Nanobody edits against a bacterial thermonuclease family protein

The target was a bacterial thermonuclease family protein, with this sequence: MSSTAPSNSENDLYTYKAKITSVYDGDTVTANVDLGFKTWAHGEKIRLYRINTPEVRGVERPQGLISRDWLREKLMDKEVLIRTVRDKKGKYGRYLAEIFLDGVNINEQLVEEGLAEYKEY

The starting nanobody, numbered sequentially along its chain, was: QVKLEESGGGLVQAGRSLRLSCAASEHVSSNYFMGWFRQAPGKERESVAVINLNGGSTSYADSVKGRFTISRDNAKKTLYLQMNSLKPEDTAVYYCAAFGVYLRGGTSWGQGTQVTVSS

Modelled complex:
């Protein structure tokens, strides 16, 4: 690699403990994020990175509810690790992140379960 | 591509029951959903019930919850829709479908079976 700093590098990835407090759909949750030093970011909206799930409204609603309810069963009120991308909110006020429960990448598990698709580059 | 064939439709009085069947020509992958959809004259096709083939989770339209049950046989080649307490507003052509995460152009559709519920 050249001596220049990489764009969109691993330096944008941050890992935090968090507690999931709500699940809106199969790829969007709200969490209380432990920043350390007895400091929390409460009510942070997290968008699951690199995947899409069906919408919970309109014609996709039945499939969307299945993905959402699976994610709720899996994550509601659980302590997780979140690994954010760029450690910044996107244009919709959400962090992009991967969620790990007991060492398992939940973004990946949703796809393996047939409940989400990867977003392609 | 899997072929889907519905049966079990007919004319039935309100309050009675029908059971729809959907025979698949081959095993549908566990990474797929299957479901029942319906279309009444002059209306858009709507989802009635879906089942995720991985784990068996189901979802129902609000208008049919508690009355309709989607299920599969153990050989995983036949999908059923048990329709209890039928109402005139359930009158429609019912379609079976197999699809990935999303309902799109690659969806396998049956030809439909008519259900008519008389008052």
């Amino acid at each position: 690699m050249s001596s220049t700093a990489p764009s969109n590098s691993e330096n944008d990835l941050y890992t935090y403990k968090a507690k999931i407090t709500s699940v809106y759909d199969g790829d969007t949750v709200t969490a209380n994020v432990d920043l350390g030093f007895k400091t929390w970011a409460h009510g942070e909206k997290i968008r699951l990175y690199r995947i899409n799930t069906p919408e919970v409204r309109g014609v996709e609603r039945p499939q969307g509810l299945i993905s959402r309810d699976w994610l709720r069963e899996k994550l509601m009120d659980k302590e997780v690790l979140i690994r954010t991308v760029r450690d910044k909110k996107g244009k919709y006020g959400r962090y992009l992140a991967e969620i790990f429960l007991d060492g398992v990448n939940i973004n990946e598990q949703l796809v393996e379960e047939g409940l989400a698709e990867y977003k392609e580059y | 591509q899997v072929k889907l064939e519905e049966s079990g439709g007919g004319l039935v009085q309100a309050g009675r029951s029908l059971r729809l069947s959907c025979a698949a020509s081959e095993h549908v992958s566990s990474n797929y959903f299957m479901g029942w959809f319906r279309q009444a004259p002059g209306k858009e096709r709507e989802s009635v019930a879906v089942i995720n083939l991985n784990g068996g989770s189901t979802s129902y339209a609000d208008s049919v919850k508690g009355r309709f049950t989607i299920s599969r046989d153990n050989a995983k080649k036949t999908l059923y829709l048990q329709m209890n307490s039928l109402k005139p507003e359930d009158t429609a052509v019912y379609y079976c479908a197999a699809f990935g995460v999303y309902l799109r152009g690659g969806t396998s559709w049956g030809q439909g079976t008519q259900v008519t519920v008389s008052s």

All structures here were modelled, so every effect on binding is a prediction rather than a measurement.

With the starting nanobody as template, the first variant changed N to P at position 52, N to R at 54 and F to Q at 99. In CDR2, N52 had touched target I66 and N54 had hydrogen-bonded to target E113, while F99 in CDR3 lay against target Q63. The predicted binding outlook was strongly negative. No reliable pose emerged, and no single edit could be blamed.

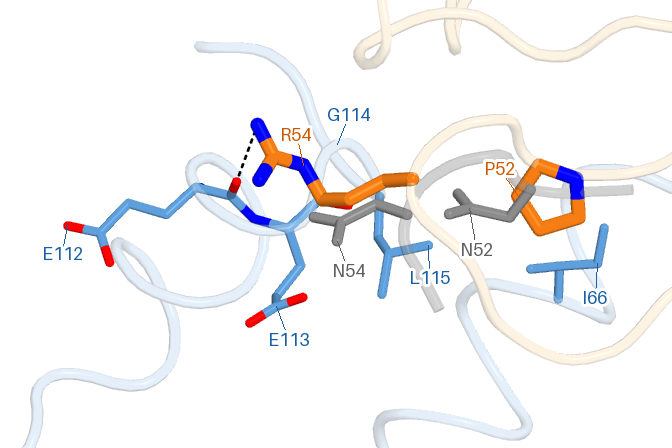
Positions 54 (N to R) and 52 (N to P) near target I66 and E113, with old side chains gray, new ones orange and target residues blue. The close-ups each come from a single predicted structure, whose polar contacts are dashed; only those that persist from model to model count as bonds in the text.

The next variant changed S to G at position 57 and S to L at 59. S57 had grazed target I66, while S59 touched it and hydrogen-bonded to the target P62 backbone. In the model, the pair hurt binding. L59 added contact with target L65, but leucine has no hydroxyl, and the lost hydrogen bond may have mattered more.

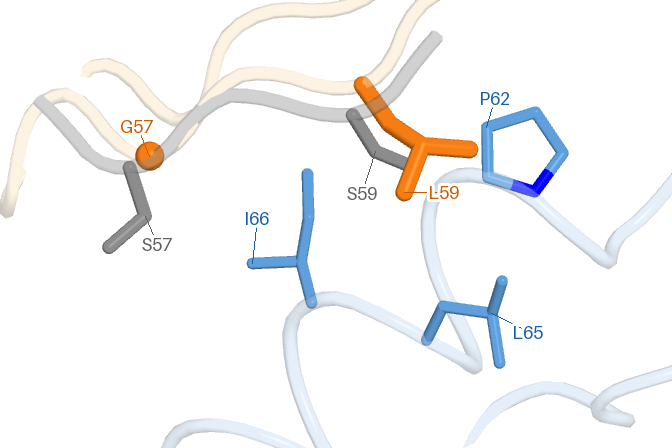
S to L at 59 and S to G at 57, beside target P62, L65 and I66.

Then N to P at position 52, beside target I66, was paired with R to Y at 104, a CDR3 residue salt-bridged to target E117. Relative to the template, this was predicted to reduce binding sharply. Again there was no dependable pose. The recurring proline, which constrains the backbone, became a suspect.

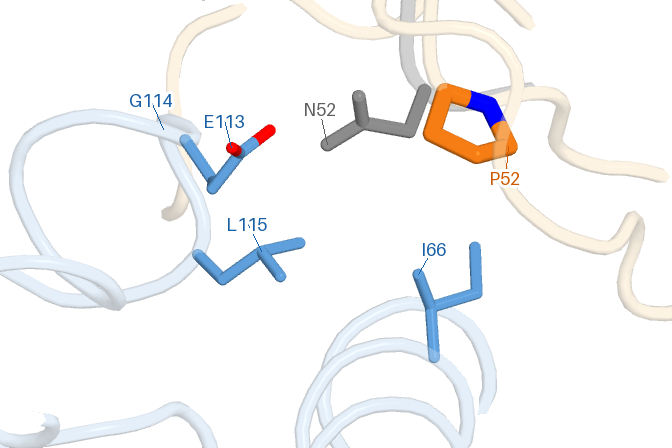
N to P at 52, with target I66 and E113 to L115.

R to Y at position 104 was also tried alone, replacing the partner of target E117. The computed outlook was negative. Uncharged tyrosine gave up the salt bridge and only brushed target E60. This milder setback suggested that proline had contributed to the previous one.

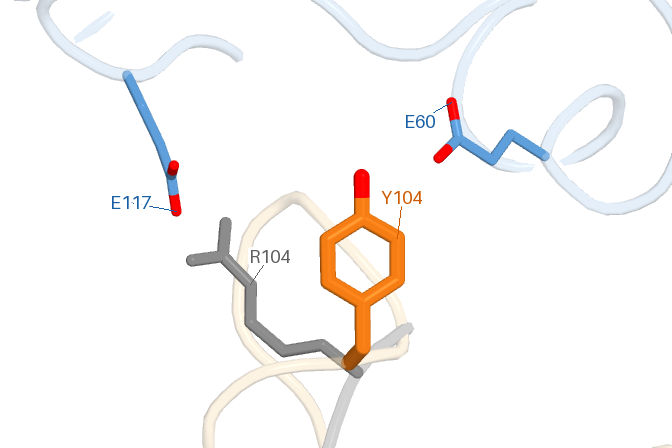
R to Y at 104, with target E60 and E117.

Next came N to Y at position 31, N to R at 54 and Y to F at 102. N31 in CDR1 had skimmed target E112 and G114, and N54 had bonded to target E113. Y102 in CDR3 had rested on target N52, T53, P54, E60 and E117, hydrogen-bonding to the T53 backbone. Together the edits helped predicted binding, and this became the template. R54 bonded to the target E112 backbone and lay against E113, plausibly suiting that acidic helix end. F102 kept the packing without the hydrogen bond. Y31 made no lasting contact, though neighbouring Y32 now met target G114.

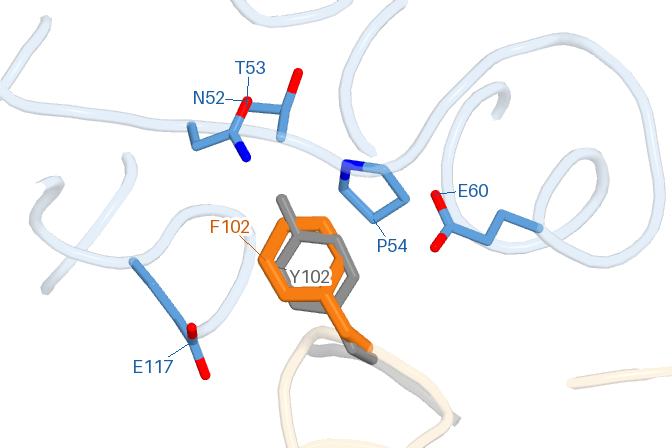
Y to F at 102, among target N52, T53, P54, E60 and E117.

Another variant changed F to D at position 99, where the ring lay against target Q63. Its predicted effect was a large reduction in binding. D99 scarcely reached Q63, and binder R104 lost its salt bridge. A negative charge was probably unwelcome in a loop facing glutamates.

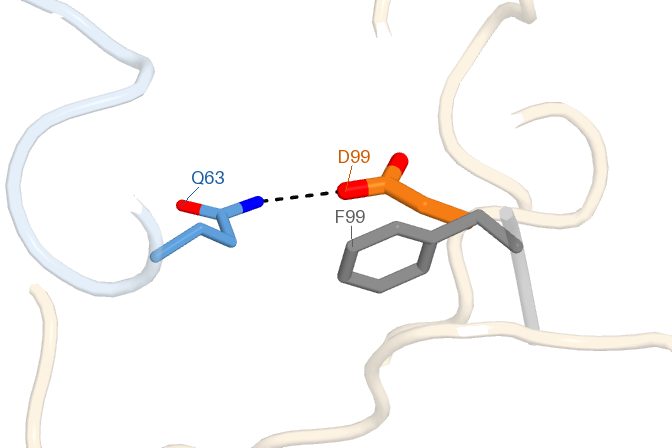
F to D at 99, beside target Q63.

F to I at position 99 replaced the same ring on target Q63 with a branched hydrocarbon. The modelled outlook was negative. I99 hardly met Q63. Binder L103 gained target V59, but V101 lost target L115 and R104 its salt bridge, suggesting that CDR3 had shifted unfavourably.

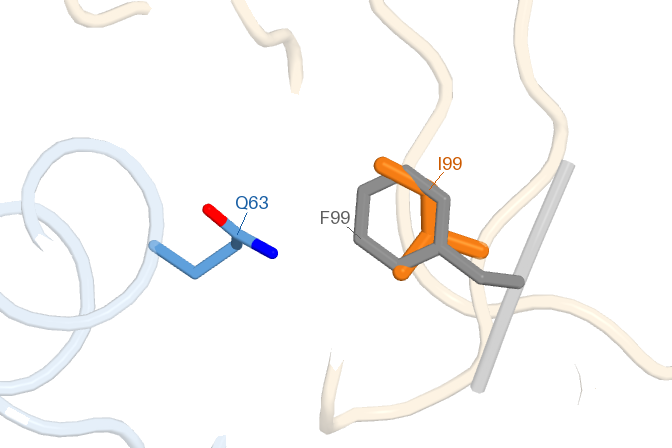
F to I at 99, beside target Q63.

N to D at position 52 came with S to D at 59. In this template, those residues hydrogen-bonded to the backbone of target G114 and P62, respectively. When evaluated, the pair badly hurt predicted binding. No trustworthy pose remained. Aspartate's charged side chain cannot donate a hydrogen bond to a backbone carbonyl, which may explain the loss.

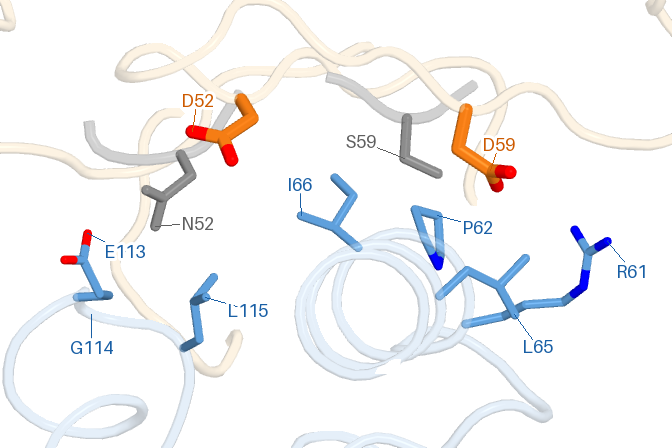
S to D at 59 and N to D at 52, with target P62, I66 and G114.

The following variant changed G to I at position 55, in CDR2, and F to L at 102. G55 had no stable contact, while F102 covered target N52 to P54, E60 and E117. The changes were predicted to improve binding, and both entered the template. I55 supplied a hydrophobic partner for target L115. L102 touched less, but its backbone and that of V101 now bonded to target E117, while binder L103 bonded to target E60 and framework S47 to target Q63. The smaller leucine may have let CDR3 settle closer, though neither edit was tested alone.

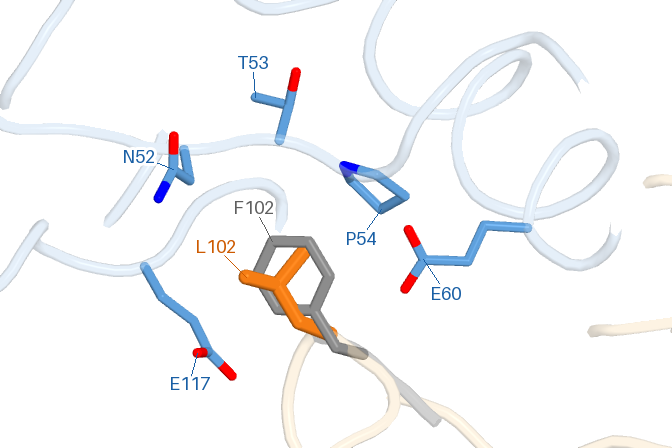
F to L at 102, among target N52, T53, P54, E60 and E117.

G to R at position 100 altered a CDR3 residue that had only grazed target E117. The predicted outlook was positive, and the edit joined the template. R100 lay against E117. No salt bridge appeared, so added packing and general charge attraction were the likely reasons.

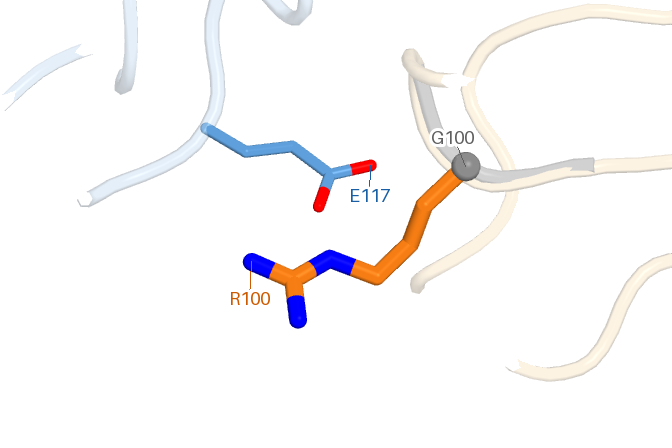
G to R at 100, beside target E117.

Then came Y to F at position 32, F to G at 99 and L to N at 103. The old residues touched target G114, Q63 and E60, respectively. Together the edits neither helped nor hurt computed binding, and the template stayed. F32 kept its contact, G99 had none, and N103 moved to target V59. Binder L102 took up Q63 and F33 gained target P54, perhaps offsetting losses at R54 and V101. The ring at 99 was thus dispensable in this combination.

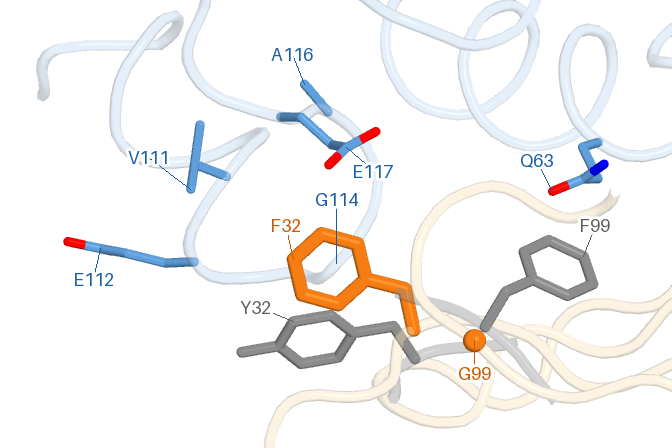
Y to F at 32 and F to G at 99, with target Q63 and G114.

Another variant changed R to K at position 54, R to W at 100 and L to F at 103. R54 by now formed a salt bridge with target E113, while R100 rested on target E117 and L103 on target E60. Predicted binding fell steeply. K54 kept its bond to the target E112 backbone but lost the bridge, W100 barely reached E117, and F103 held E60 and added V59. Losing the arginines' grip on the glutamates was a plausible cause.

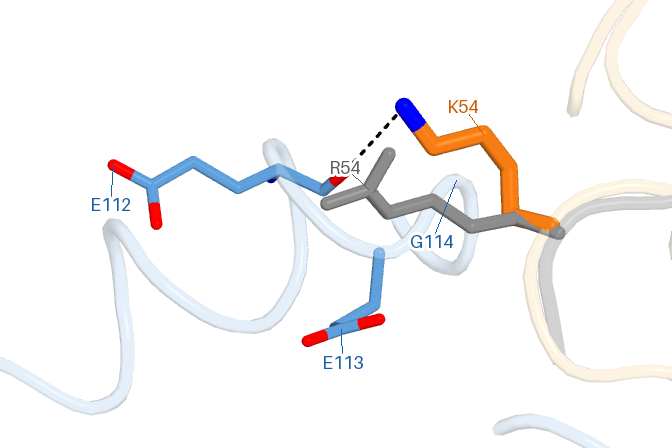
R to K at 54, beside target E112, E113 and G114.

I to L at position 55 accompanied F to Q at 99 and L to V at 103. I55 had touched target E113 and L115, F99 target Q63, and L103 target E60. The computed outlook was very poor. Q99 hydrogen-bonded to Q63 and V103 held E60, but L55 lost E113 and binder R100 left target E117. The new bond apparently could not offset the lost packing.

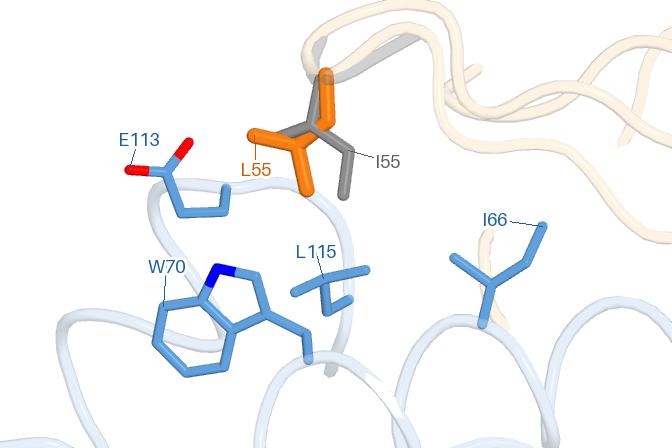
I to L at 55, with target I66, W70, E113 and L115.

Y to I at position 32 and L to G at 103 replaced residues resting on target G114 and E60. In the model, this hurt binding. I32 still met G114, but G103 lost touch, binder R54 lost its salt bridge and R100 slipped off target E117. Flexible glycine may have loosened CDR3.

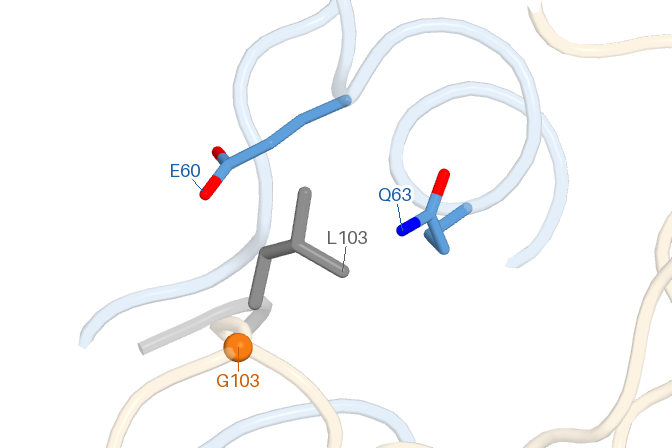
L to G at 103, with target E60 and Q63.

V to I at position 101 enlarged a CDR3 residue nestled against target P54 and G114 to E117. The edit was predicted to reduce binding. The contacts were unchanged and offered no explanation, though the site may have been too snug for extra bulk.

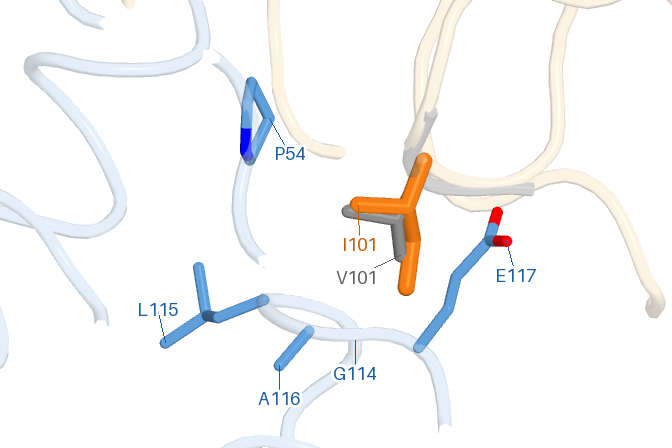
V to I at 101, among target P54 and G114 to E117.

Next were Y to D at position 32, which lay on target G114, and I to M at 55, which lay on target E113 and L115. The predicted outlook was strongly negative. D32 lost contact, M55 merely brushed E113, and binder R54 and R100 lost interactions with their glutamates. Added negative charge and poorer packing could both have contributed.

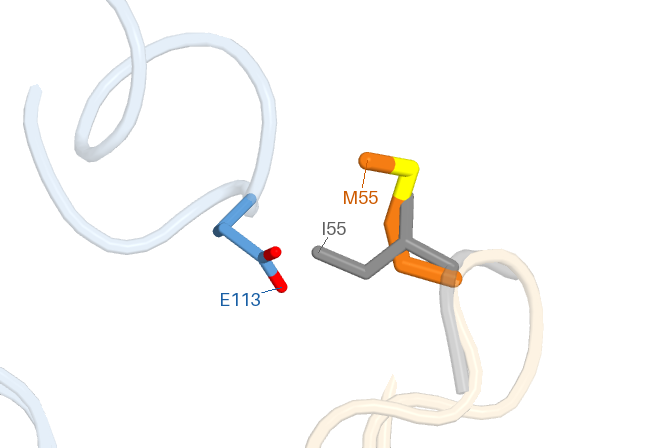
I to M at 55 near target E113, with the old binder overlaid on the new pose.

V to I at position 50, a CDR2 residue on target P62 and Q63, came with L to I at 103, on target E60. The pair greatly hurt modelled binding. I50 added target I66, but I103 disengaged, and binder residues 100 to 102 shed contacts. Either edit might have nudged CDR3 out of place.

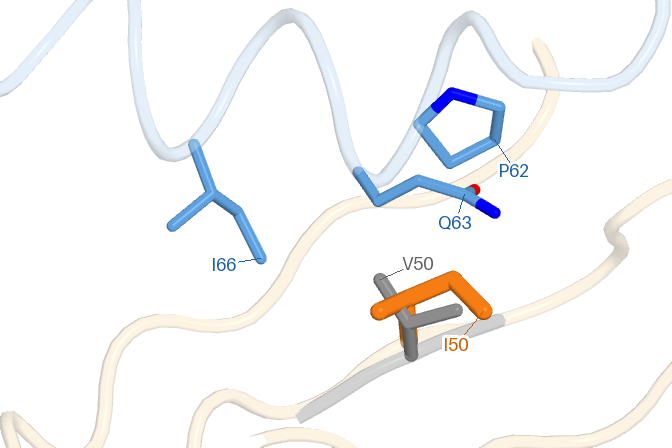
V to I at 50, beside target P62, Q63 and I66.

A further variant changed Y to V at position 32, F to A at 33 and L to V at 102. Y32 had touched target G114, F33 target Q63 and I66, and L102 target T53, P54 and E117. Binding was predicted to drop sharply. No credible pose was found, perhaps because shrinking all these side chains removed too much packing.

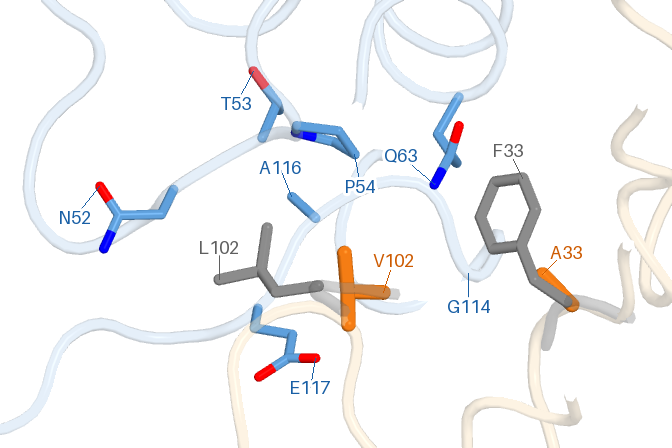
L to V at 102 and F to A at 33, overlaid on the earlier pose with target T53, P54, Q63 and E117.

The best design carried Y31, R54, I55, R100 and L102, and was predicted to bind far better than the start, with a confidently modelled interface: QVKLEESGGGLVQAGRSLRLSCAASEHVSSYYFMGWFRQAPGKERESVAVINLRIGSTSYADSVKGRFTISRDNAKKTLYLQMNSLKPEDTAVYYCAAFRVLLRGGTSWGQGTQVTVSS

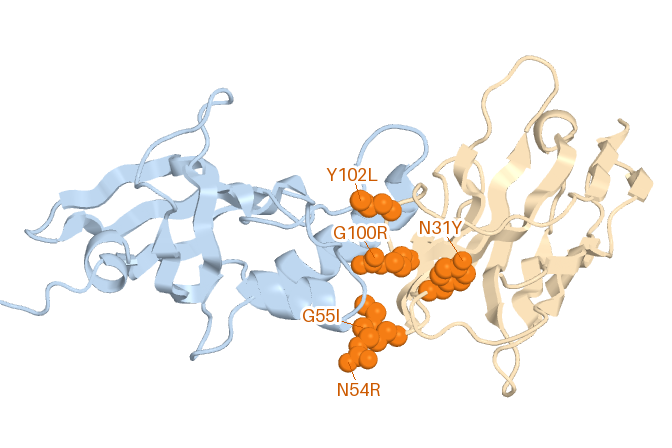
The final complex, with the target pale blue, the binder pale orange and side chains that differ from the start as orange spheres.

The predictions favoured arginine at binder positions 54 and 100, facing target E113 and E117, and isoleucine at 55 against target L115. In CDR3 they favoured compact valine at 101 and leucines at 102 and 103, with backbone bonds to target E117 and E60. They also supported keeping aromatics at 32 and 33, valine at 50, and small hydrogen-bond donors at 52 and 59 for the backbone of target G114 and P62. Phenylalanine at 99 beat both single replacements, although glycine was tolerated in combination.

The predictions argued against aspartate at these contact positions, proline at 52 and extra bulk at 101. Many of these preferences came from edits made together, so they were less certain than those at 100 and 101.